Designing an antibody against a Bosea N-acetyltransferase domain-containing protein

The starting design is an antibody Fv, with a heavy chain (HC) and a light chain (LC), that has no reliably predicted position on its target, an N-acetyltransferase domain-containing protein from an unclassified Bosea. All structures, and all verdicts on whether binding rises, falls or holds, come from computation rather than measurement.

Target sequence: MEDIFEAVRVTSQQAQAAYALMAMANPGLSISDWATYLRRYEKETGQERGLIALYDRRRCIHGIFAYEVAQPLSREATLNVSELASVRLPGTVLIDALMRFANTLAGDLNLPAIALELEPSAVWAQDQVAMEQRGFALERVRMRGRTW

Starting design: VH: EVQLQQSGPELVQPGASVKISCKTSGYNLRIYELHWVKQSHGKSLEWIGGIYAFQDIISYKQSFKDKATLTVDKSSSTAYMELNSLTSEDSAVYYCATESFDYWGQGTLVTVSA VL: DILLTQSPAILSVSPGERVSFSCRASQSIVFFLHWFQQRINGSPRLLIEYAFLLASGIPSRFSGSGSGTDFTLTINSVESEDIADYYCQQTADLPLTFGSGTKLEIK

Predicted structure:
């Protein structure tokens, strides 16, 4: 029970709590795999990327997202935000917190565009309507298959 | 490449204050955390606190809450730590370090005269 | 606060020997333990992230192992440039804490 969510960049102080959610959402995720993933998102090379945790007021994490800056060949510079794991709630409350973080970050980085990659879910249709009302449009569909 | 350049040594009297700077290059203080660490002569490293200016989050070890004040000037990409009410126990080398501690400043020696 | 206990306080070895440094946490920190080297008059240098990941630019003779409460840093074949103090650090919980250090000496 929480009525306000806050998006916070994941630092070493939140890393243990973030693993708990990631492991729950990804059974079989090893400690080694998660540690390697965390290092990939540390700021050591001048790359603008990181991890975002969505907290409720009781300090429980409801979602983990990754961000990075992309410079597509024929499109404007973009802040890409990808869902890694989440506990989805009805409505737009989680998305609003994520968007406040993303818009502030894009503004600080002088990026004119944000792209979201969200996992499909039972409540996704409500998120889609809210995103369309905020000016987002479906850009691409990612499909996974096994090799032949 | 990330570089952290700290201000030079300080010799100060008891009761005074000192403000140490940590100028960053190749490291975006607008969105990444910066840490401060104390090392007294011949002793281990002691975390003082961290400042995450992007979201206005400042964390302090409890023993430093009334001793240190951390700030960031985003426009100059410079972090500051102010130490107040100095005593001989505050004589130490003070380091700034990046969020993941992979880059450190060169250290600033603070000597509080007896 | 999470206490990190390093042992021994001093290691004295000959060049080419294998040496191990111990760090024990007062409660489980999973893998959120990091190792640092500090040479005389130098700043700390990150060696190992997350218990076992070698940091950028660190020679392969360094390795880390452990999880939970018991962690080990190992130098497979000690070189004279490895004379330094070695510290462990935990990042599982605030306040961030460092161990008391182990000094490596070469005979």
């Amino acid at each position: 029970m929480e009525d306000i969510f806050e998006a916070v960049r994941v630092t070493s102080q939140q890393a243990q709590a973030a693993y708990a959610l990631m492991a729950m959402a990804n059974p079989g995720l090893s400690i080694s795999d998660w540690a390697t993933y965390l290092r990939r998102y540390e700021k050591e090379t001048g790359q603008e990327r990181g991890l975002i945790a969505l907290y409720d007021r009781r300090r429980c994490i409801h979602g983990i997202f990754a961000y990075e800056v992309a410079q597509p060949l024929s499109r404007e510079a973009t802040l890409n935000v990808s869902e890694l794991a989440s506990v989805r709630l009805p409505g737009t409350v989680l998305i609003d917190a994520l968007m406040r973080f993303a818009n502030t970050l894009a503004g600080d980085l002088n990026l004119p565009a944000i792209a979201l990659e969200l996992e499909p879910s039972a409540v996704w249709a409500q998120d889609q309507v809210a995103m369309e009302q905020r000016g987002f449009a479906l850009e691409r569909v990612r499909m996974r298959g096994r090799t032949w | 490449e990330v570089q952290l350049q700290q201000s030079g040594p300080e010799l100060v009297q008891p009761g005074a204050s000192v403000k140490i700077s940590c100028k960053t290059s190749g490291y975006n203080l607008r969105i990444y955390e910066l840490h401060w660490v104390k090392q007294s002569h011949g002793k281990s490293l002691e975390w003082i606190g961290g400042i995450y200016a992007f979201q206005d989050i400042i964390s302090y070890k409890q023993s430093f809450k009334d001793k240190a004040t951390l700030t960031v000037d985003k426009s100059s990409s410079t972090a500051y730590m102010e130490l107040n009410s100095l005593t001989s126990e505050d004589s130490a080398v003070y380091y700034c370090a990046t969020e993941s501690f992979d880059y450190w400043g060169q250290g600033t020696l603070v000597t509080v005269s007896a | 606060d999470i206490l990190l206990t390093q042992s021994p306080a001093i290691l004295s070895v000959s060049p080419g020997e294998r040496v191990s440094f111990s760090c024990r946490a007062s409660q489980s920190i999973v893998f959120f333990l990091h190792w640092f080297q500090q040479r005389i008059n130098g700043s700390p240098r990150l060696l190992i992230e997350y218990a076992f990941l070698l940091a950028s630019g660190i020679p392969s003779r360094f390795s880390g192992s452990g999880s939970g409460t018991d962690f080990t840093l190992t130098i497979n074949s000690v070189e004279s440039e490895d004379i330094a103090d070695y510290y462990c650090q935990q990042t599982a919980d605030l306040p961030l804490t460092f161990g008391s250090g182990t000094k490596l000496e070469i005979k």

Numbering runs sequentially along each chain. Each trial modifies the incumbent, the best design so far, and is compared with it.

Trial 1. Q: Does LC L53F, in CDR-L2, strengthen binding to the target? A: No, predicted binding gets weaker. Neither the leucine nor the larger phenylalanine version settles into a dependable pose, so contacts cannot explain the difference. The starting design remains the incumbent.

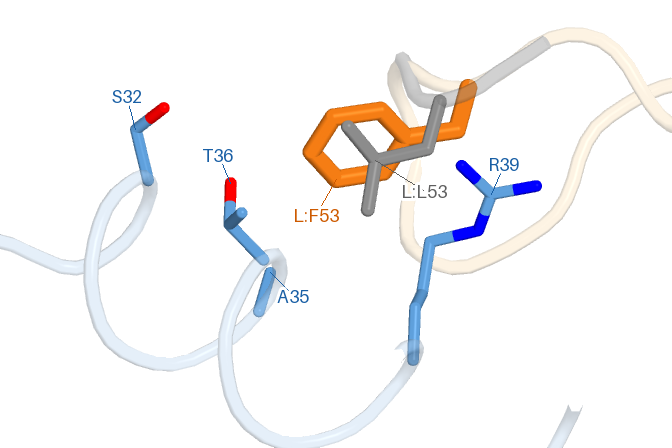
LC L53F beside target Ala35 and Arg39, with the old side chain gray, the new one orange and target residues blue. In every panel, a dashed line is a polar contact in that particular model; the description keeps to bonds found in a majority of the models.

Trial 2. Q: Would LC F31V, in CDR-L1, hurt binding? A: No, it is predicted to help. A credible pose emerges, with LC Val31 against target Ile31. A compact hydrophobic side chain may fit this spot more easily than a ring. The replacement is kept.

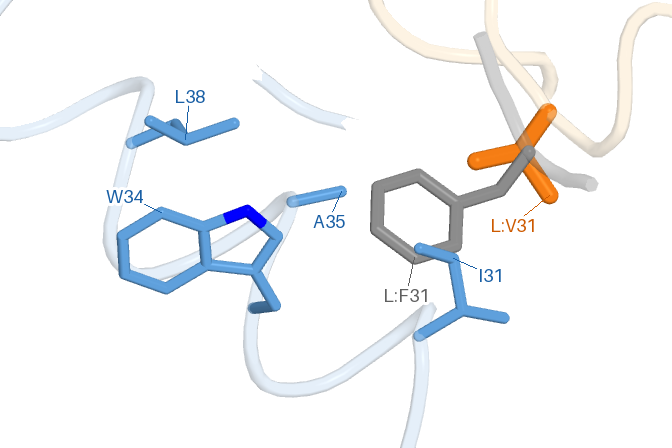
LC F31V near target Ile31, Trp34 and Ala35.

Trial 3. Q: Is the binder improved by LC E49Y together with LC L96F? A: It appears not; predicted binding worsens greatly. In the incumbent, framework residue LC Glu49 forms a salt bridge with target Arg39, despite lying near the like-charged target Glu42, and LC Leu96 in CDR-L3 touches target Gln13. With both replaced, the pose becomes uncertain. Losing the charge pair may matter, but this trial cannot separate the replacements. Both are dropped.

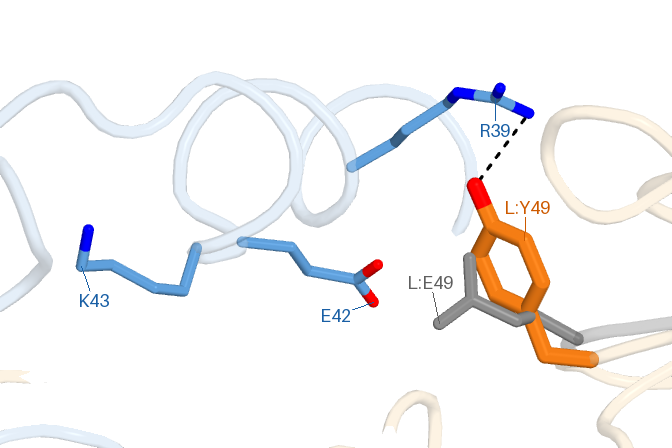
LC E49Y near target Arg39, Glu42 and Lys43.

Trial 4. Q: Do HC N28R and LC F32N strengthen binding? A: Yes, the predicted gain is large. In CDR-H1, HC Asn28 only grazes target Glu48 and Leu109, whereas the longer, positive arginine lies against both and forms a salt bridge with Glu48. In CDR-L1, LC Phe32 rests on target Ala15, Gln16 and Ile31, whereas asparagine hydrogen-bonds to the backbone of target Ser12. Nearby, LC Ile29 and Val30 gain contact with target Gln16. Either replacement could drive the gain, and both are kept.

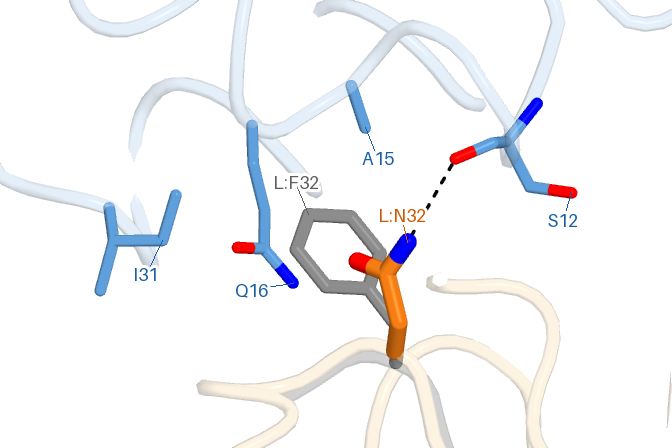
LC F32N near target Ser12, Ala15, Gln16 and Ile31.

Trial 5. Q: Does HC I57K, in CDR-H2, harm binding? A: No, the prediction actually improves. Neither side chain touches the target consistently, so the effect is presumably indirect. HC Ile31 gains target Arg9 and Asp108, and HC Glu33 hydrogen-bonds to target Gln13, while HC Phe54 leaves target Phe101 and Thr104. This design becomes the incumbent.

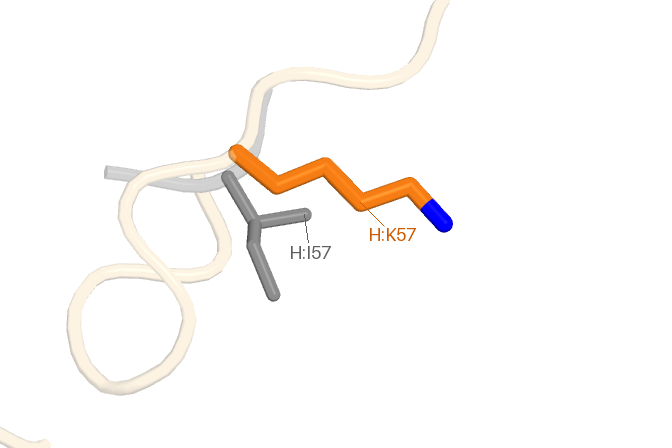
HC I57K, with no target residue close enough to draw.

Trial 6. Q: Is the binder improved by LC N32Y? A: It appears not; modelled binding is much worse. Tyrosine trades asparagine's bond to the target Ser12 backbone for packing on target Ala15 and Gln16 and hydrogen bonds to Gln16. Meanwhile HC Ile31 loses target Arg9, and HC Glu33 and Tyr52 lose their bonds to target Gln13. A ring here may shift the whole binder, which would also fit the earlier gain when phenylalanine was removed. LC Asn32 stays.

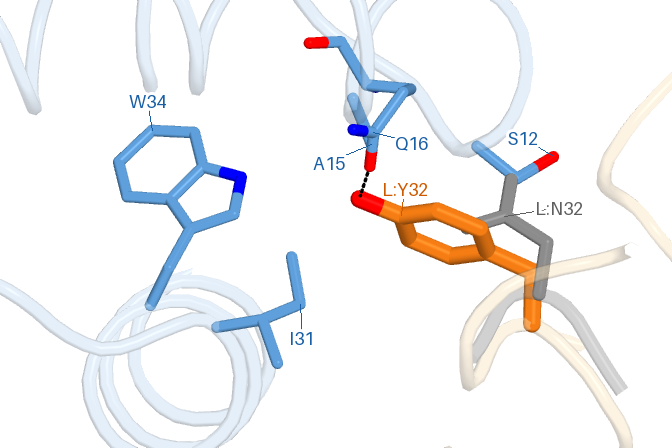
LC N32Y near target Ser12, Ala15 and Gln16.

Trial 7. Q: Does LC N32Y combined with LC A55E strengthen binding? A: No, computed binding gets far weaker. In CDR-L2, LC Ala55 hardly reaches target Arg39, while glutamate forms salt bridges with target Arg39 and Lys43. LC Tyr32 again gives up the bond to target Ser12. Since N32Y alone also fares very poorly, the new charge pairs evidently do not rescue it, and their own value is unknown. Neither replacement is kept.

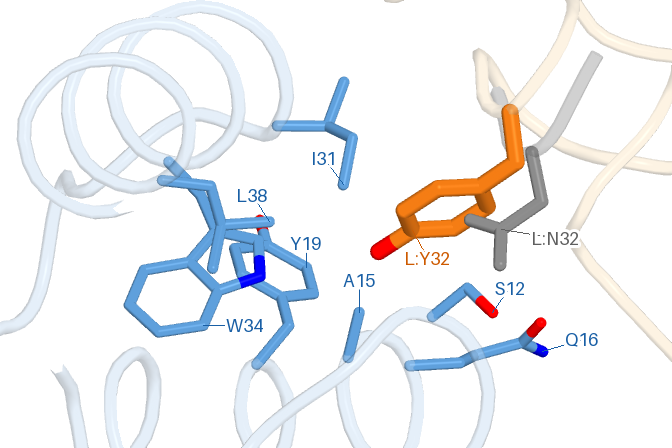
LC N32Y, in the combined variant, near target Ser12, Ala15 and Gln16.

Trial 8. Q: Would LC T91S, in CDR-L3, hurt binding? A: Yes, predicted binding suffers. Serine preserves the hydrogen bond to target Ser12 but loses threonine's packing against it, and HC Ile31 parts from target Arg9 and Asp108. Threonine's methyl group may help seat the binder. LC Thr91 stays.

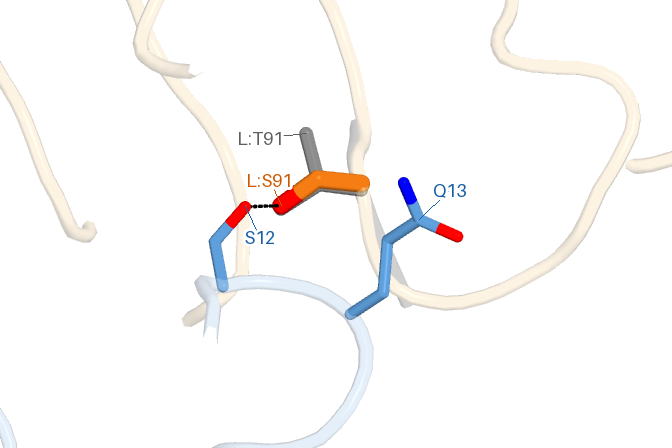
LC T91S near target Ser12 and Gln13.

Trial 9. Q: Is the binder improved by HC F54Y, in CDR-H2? A: It appears not; the prediction worsens. Phenylalanine nestles among target Ala7, Val8, Arg9, Ile52 and Leu105. Tyrosine instead lies on target Phe101 and Thr104, hydrogen-bonding to the Phe101 backbone, and HC Arg28 loses its salt bridge. The added hydroxyl probably suits the largely hydrophobic original site poorly. HC Phe54 stays.

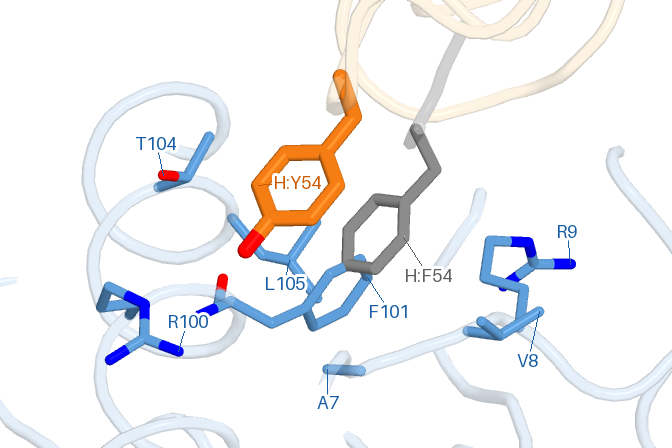
HC F54Y near target Ala7, Val8, Arg9, Phe101, Thr104 and Leu105.

Trial 10. Q: Does LC L96F alone strengthen binding? A: No, modelled binding gets weaker. Both side chains touch target Gln13, but with phenylalanine, HC Glu33 and Tyr52 lose their hydrogen bonds to it, perhaps through crowding. The milder loss hints that LC E49Y contributed in trial 3, though the incumbent has since changed. LC Leu96 stays.

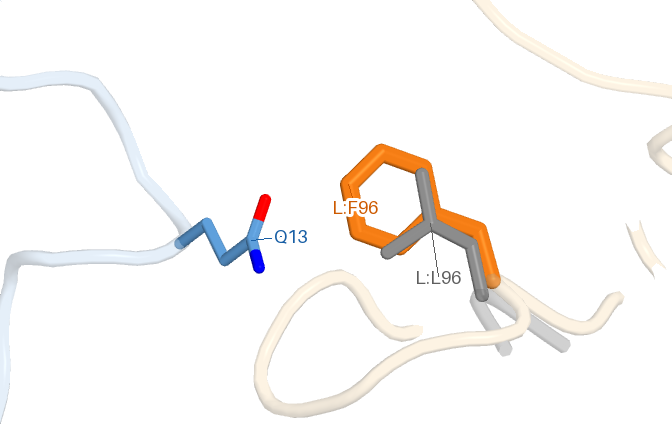
LC L96F beside target Gln13.

Trial 11. Q: Does HC I31Y, in CDR-H1, harm binding? A: Yes, it is predicted to. Tyrosine keeps isoleucine's contacts with target Leu105, Asp108 and Leu109 but loses target Arg9, and HC Arg28 no longer packs against target Glu48 and Leu109. The ring may be too bulky for this shared patch. HC Ile31 stays.

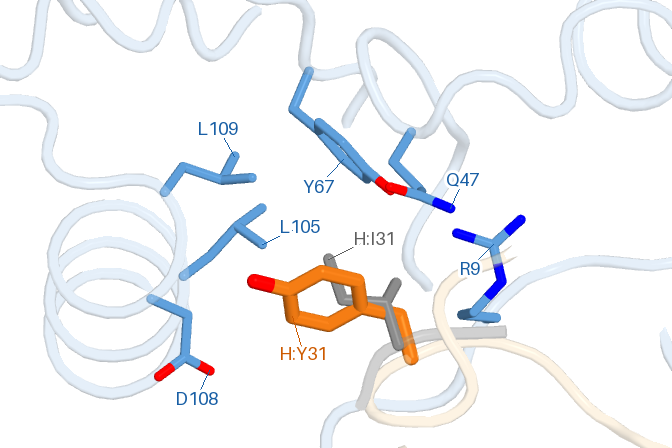
HC I31Y near target Arg9, Leu105, Asp108 and Leu109.

Trial 12. Q: Is the binder improved by HC R28K? A: It appears not; the prediction is essentially unchanged. Lysine packs less against target Glu48 but retains the salt bridge to it and the contact with target Leu109. A long, positive side chain seems sufficient. The incumbent keeps HC Arg28.

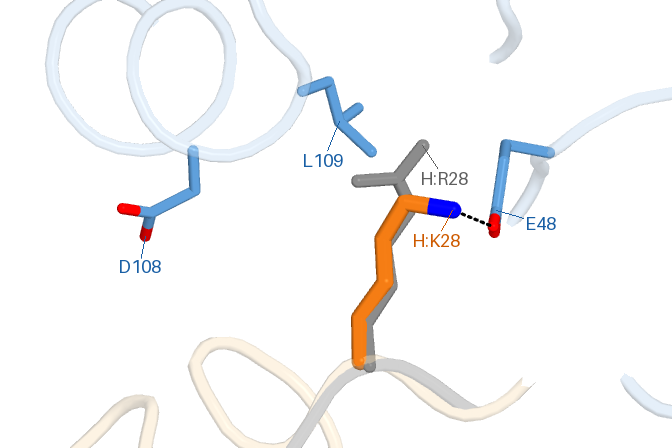
HC R28K near target Glu48, Asp108 and Leu109.

Trial 13. Q: Does HC E33A, in CDR-H1, strengthen binding? A: No, predicted binding stays about the same. Alanine loses glutamate's hydrogen bond to target Gln13, while HC Arg28 gains one to the target Asp108 backbone and HC Glu99 gains packing on target Arg9. The lost bond is apparently dispensable or compensated. The incumbent keeps HC Glu33.

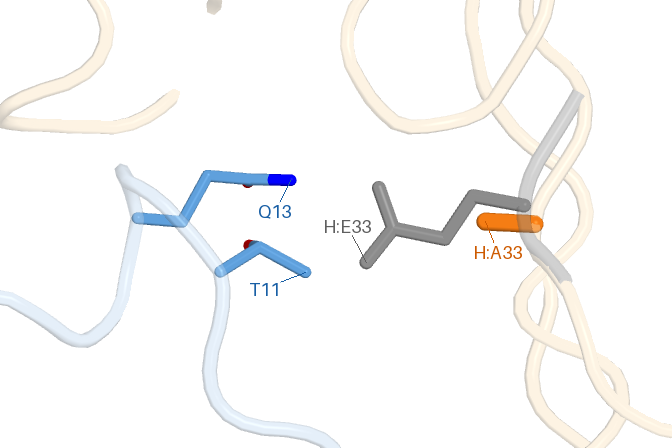
HC E33A near target Thr11 and Gln13.

Trial 14. Q: Would HC Q55N, in CDR-H2, hurt binding? A: Yes, computed binding suffers. Asparagine keeps the hydrogen bond to target Glu6 and adds one to the target Ala7 backbone, but loses glutamine's packing on target Val8. HC Ile31 also leaves target Arg9, and HC Tyr52 leaves target Gln13. The shorter side chain may pull the loop out of place. HC Gln55 stays.

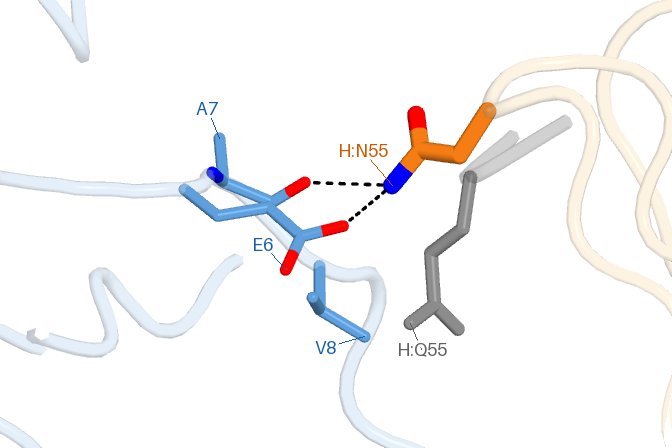
HC Q55N near target Glu6, Ala7 and Val8.

Trial 15. Q: Is the binder improved by LC L54Q, in CDR-L2? A: It appears not; predicted binding worsens. Both residues hydrogen-bond to target Arg39 through their own backbone, so local contacts do not explain the loss. Leucine may support the loop from within, and without it HC Ile31 loses target Arg9 and Asp108. LC Leu54 stays.

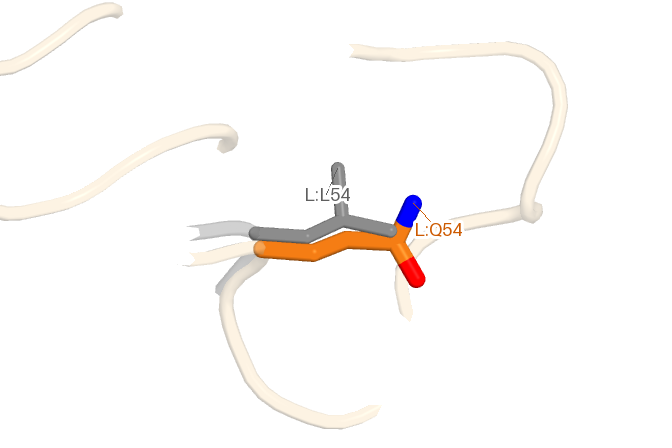
LC L54Q, with no target residue close enough to draw.

Trial 16. Q: Do HC Y32E and HC S100T strengthen binding? A: No, predicted binding falls sharply. In CDR-H1, HC Tyr32 lies against target Arg9 and hydrogen-bonds to target Glu48, whereas glutamate only brushes Arg9. In CDR-H3, threonine keeps serine's contact with target Glu42 and adds packing and a hydrogen bond with target Lys43. HC Ile31 loses much of its patch. Swapping the ring for an acid near target Glu48 is a plausible cause, but neither replacement is tested alone. Both are dropped.

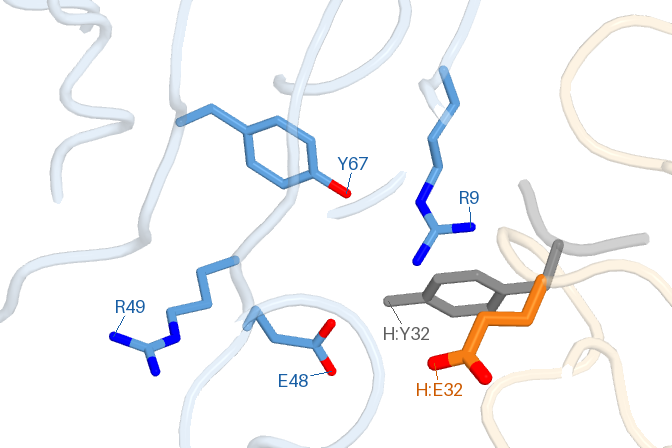
HC Y32E near target Arg9, Glu48 and Arg49.

The best design overall comes from trial 5 and carries LC F31V, LC F32N, HC N28R and HC I57K. It is predicted to bind far better than the start, with a confidently modelled interface.

Final design: VH: EVQLQQSGPELVQPGASVKISCKTSGYRLRIYELHWVKQSHGKSLEWIGGIYAFQDKISYKQSFKDKATLTVDKSSSTAYMELNSLTSEDSAVYYCATESFDYWGQGTLVTVSA VL: DILLTQSPAILSVSPGERVSFSCRASQSIVVNLHWFQQRINGSPRLLIEYAFLLASGIPSRFSGSGSGTDFTLTINSVESEDIADYYCQQTADLPLTFGSGTKLEIK

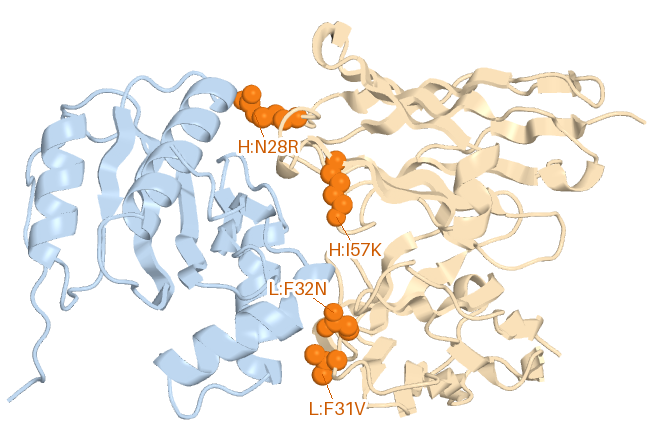
The final complex, with the target pale blue, the binder pale orange and side chains that differ from the start as orange spheres.

What does this target want from a binder? On the heavy chain, the predictions favor arginine or lysine at HC 28 facing target Glu48, isoleucine at HC 31 between target Arg9 and Leu105, and phenylalanine at HC 54 on the patch around target Val8 and Ile52. They prefer glutamine at HC 55, spanning target Glu6 and Val8, and, indirectly, lysine at HC 57. HC Tyr32 looks worth retaining, while HC 33 tolerates alanine. HC Glu99 and Asp102 pair with target Arg9 and Lys43, though neither is varied.

On the light chain, the predictions favor small side chains against the target's helices: valine at LC 31 on target Ile31, and asparagine at LC 32 and threonine at LC 91 on target Ser12. Leucine is preferred at LC 54 and LC 96. LC Glu49 pairs with target Arg39 and Lys43, beside the broad but untested contact that LC Tyr50 makes with the same helix.

The predictions discourage the aromatic replacements tried at LC 31, 32, 53 and 96 and HC 31, a hydroxyl on HC Phe54, and shortening HC Gln55. They also warn against trusting a new hydrogen bond or salt bridge by itself: several weaker designs gain one while HC Ile31 slips off target Arg9.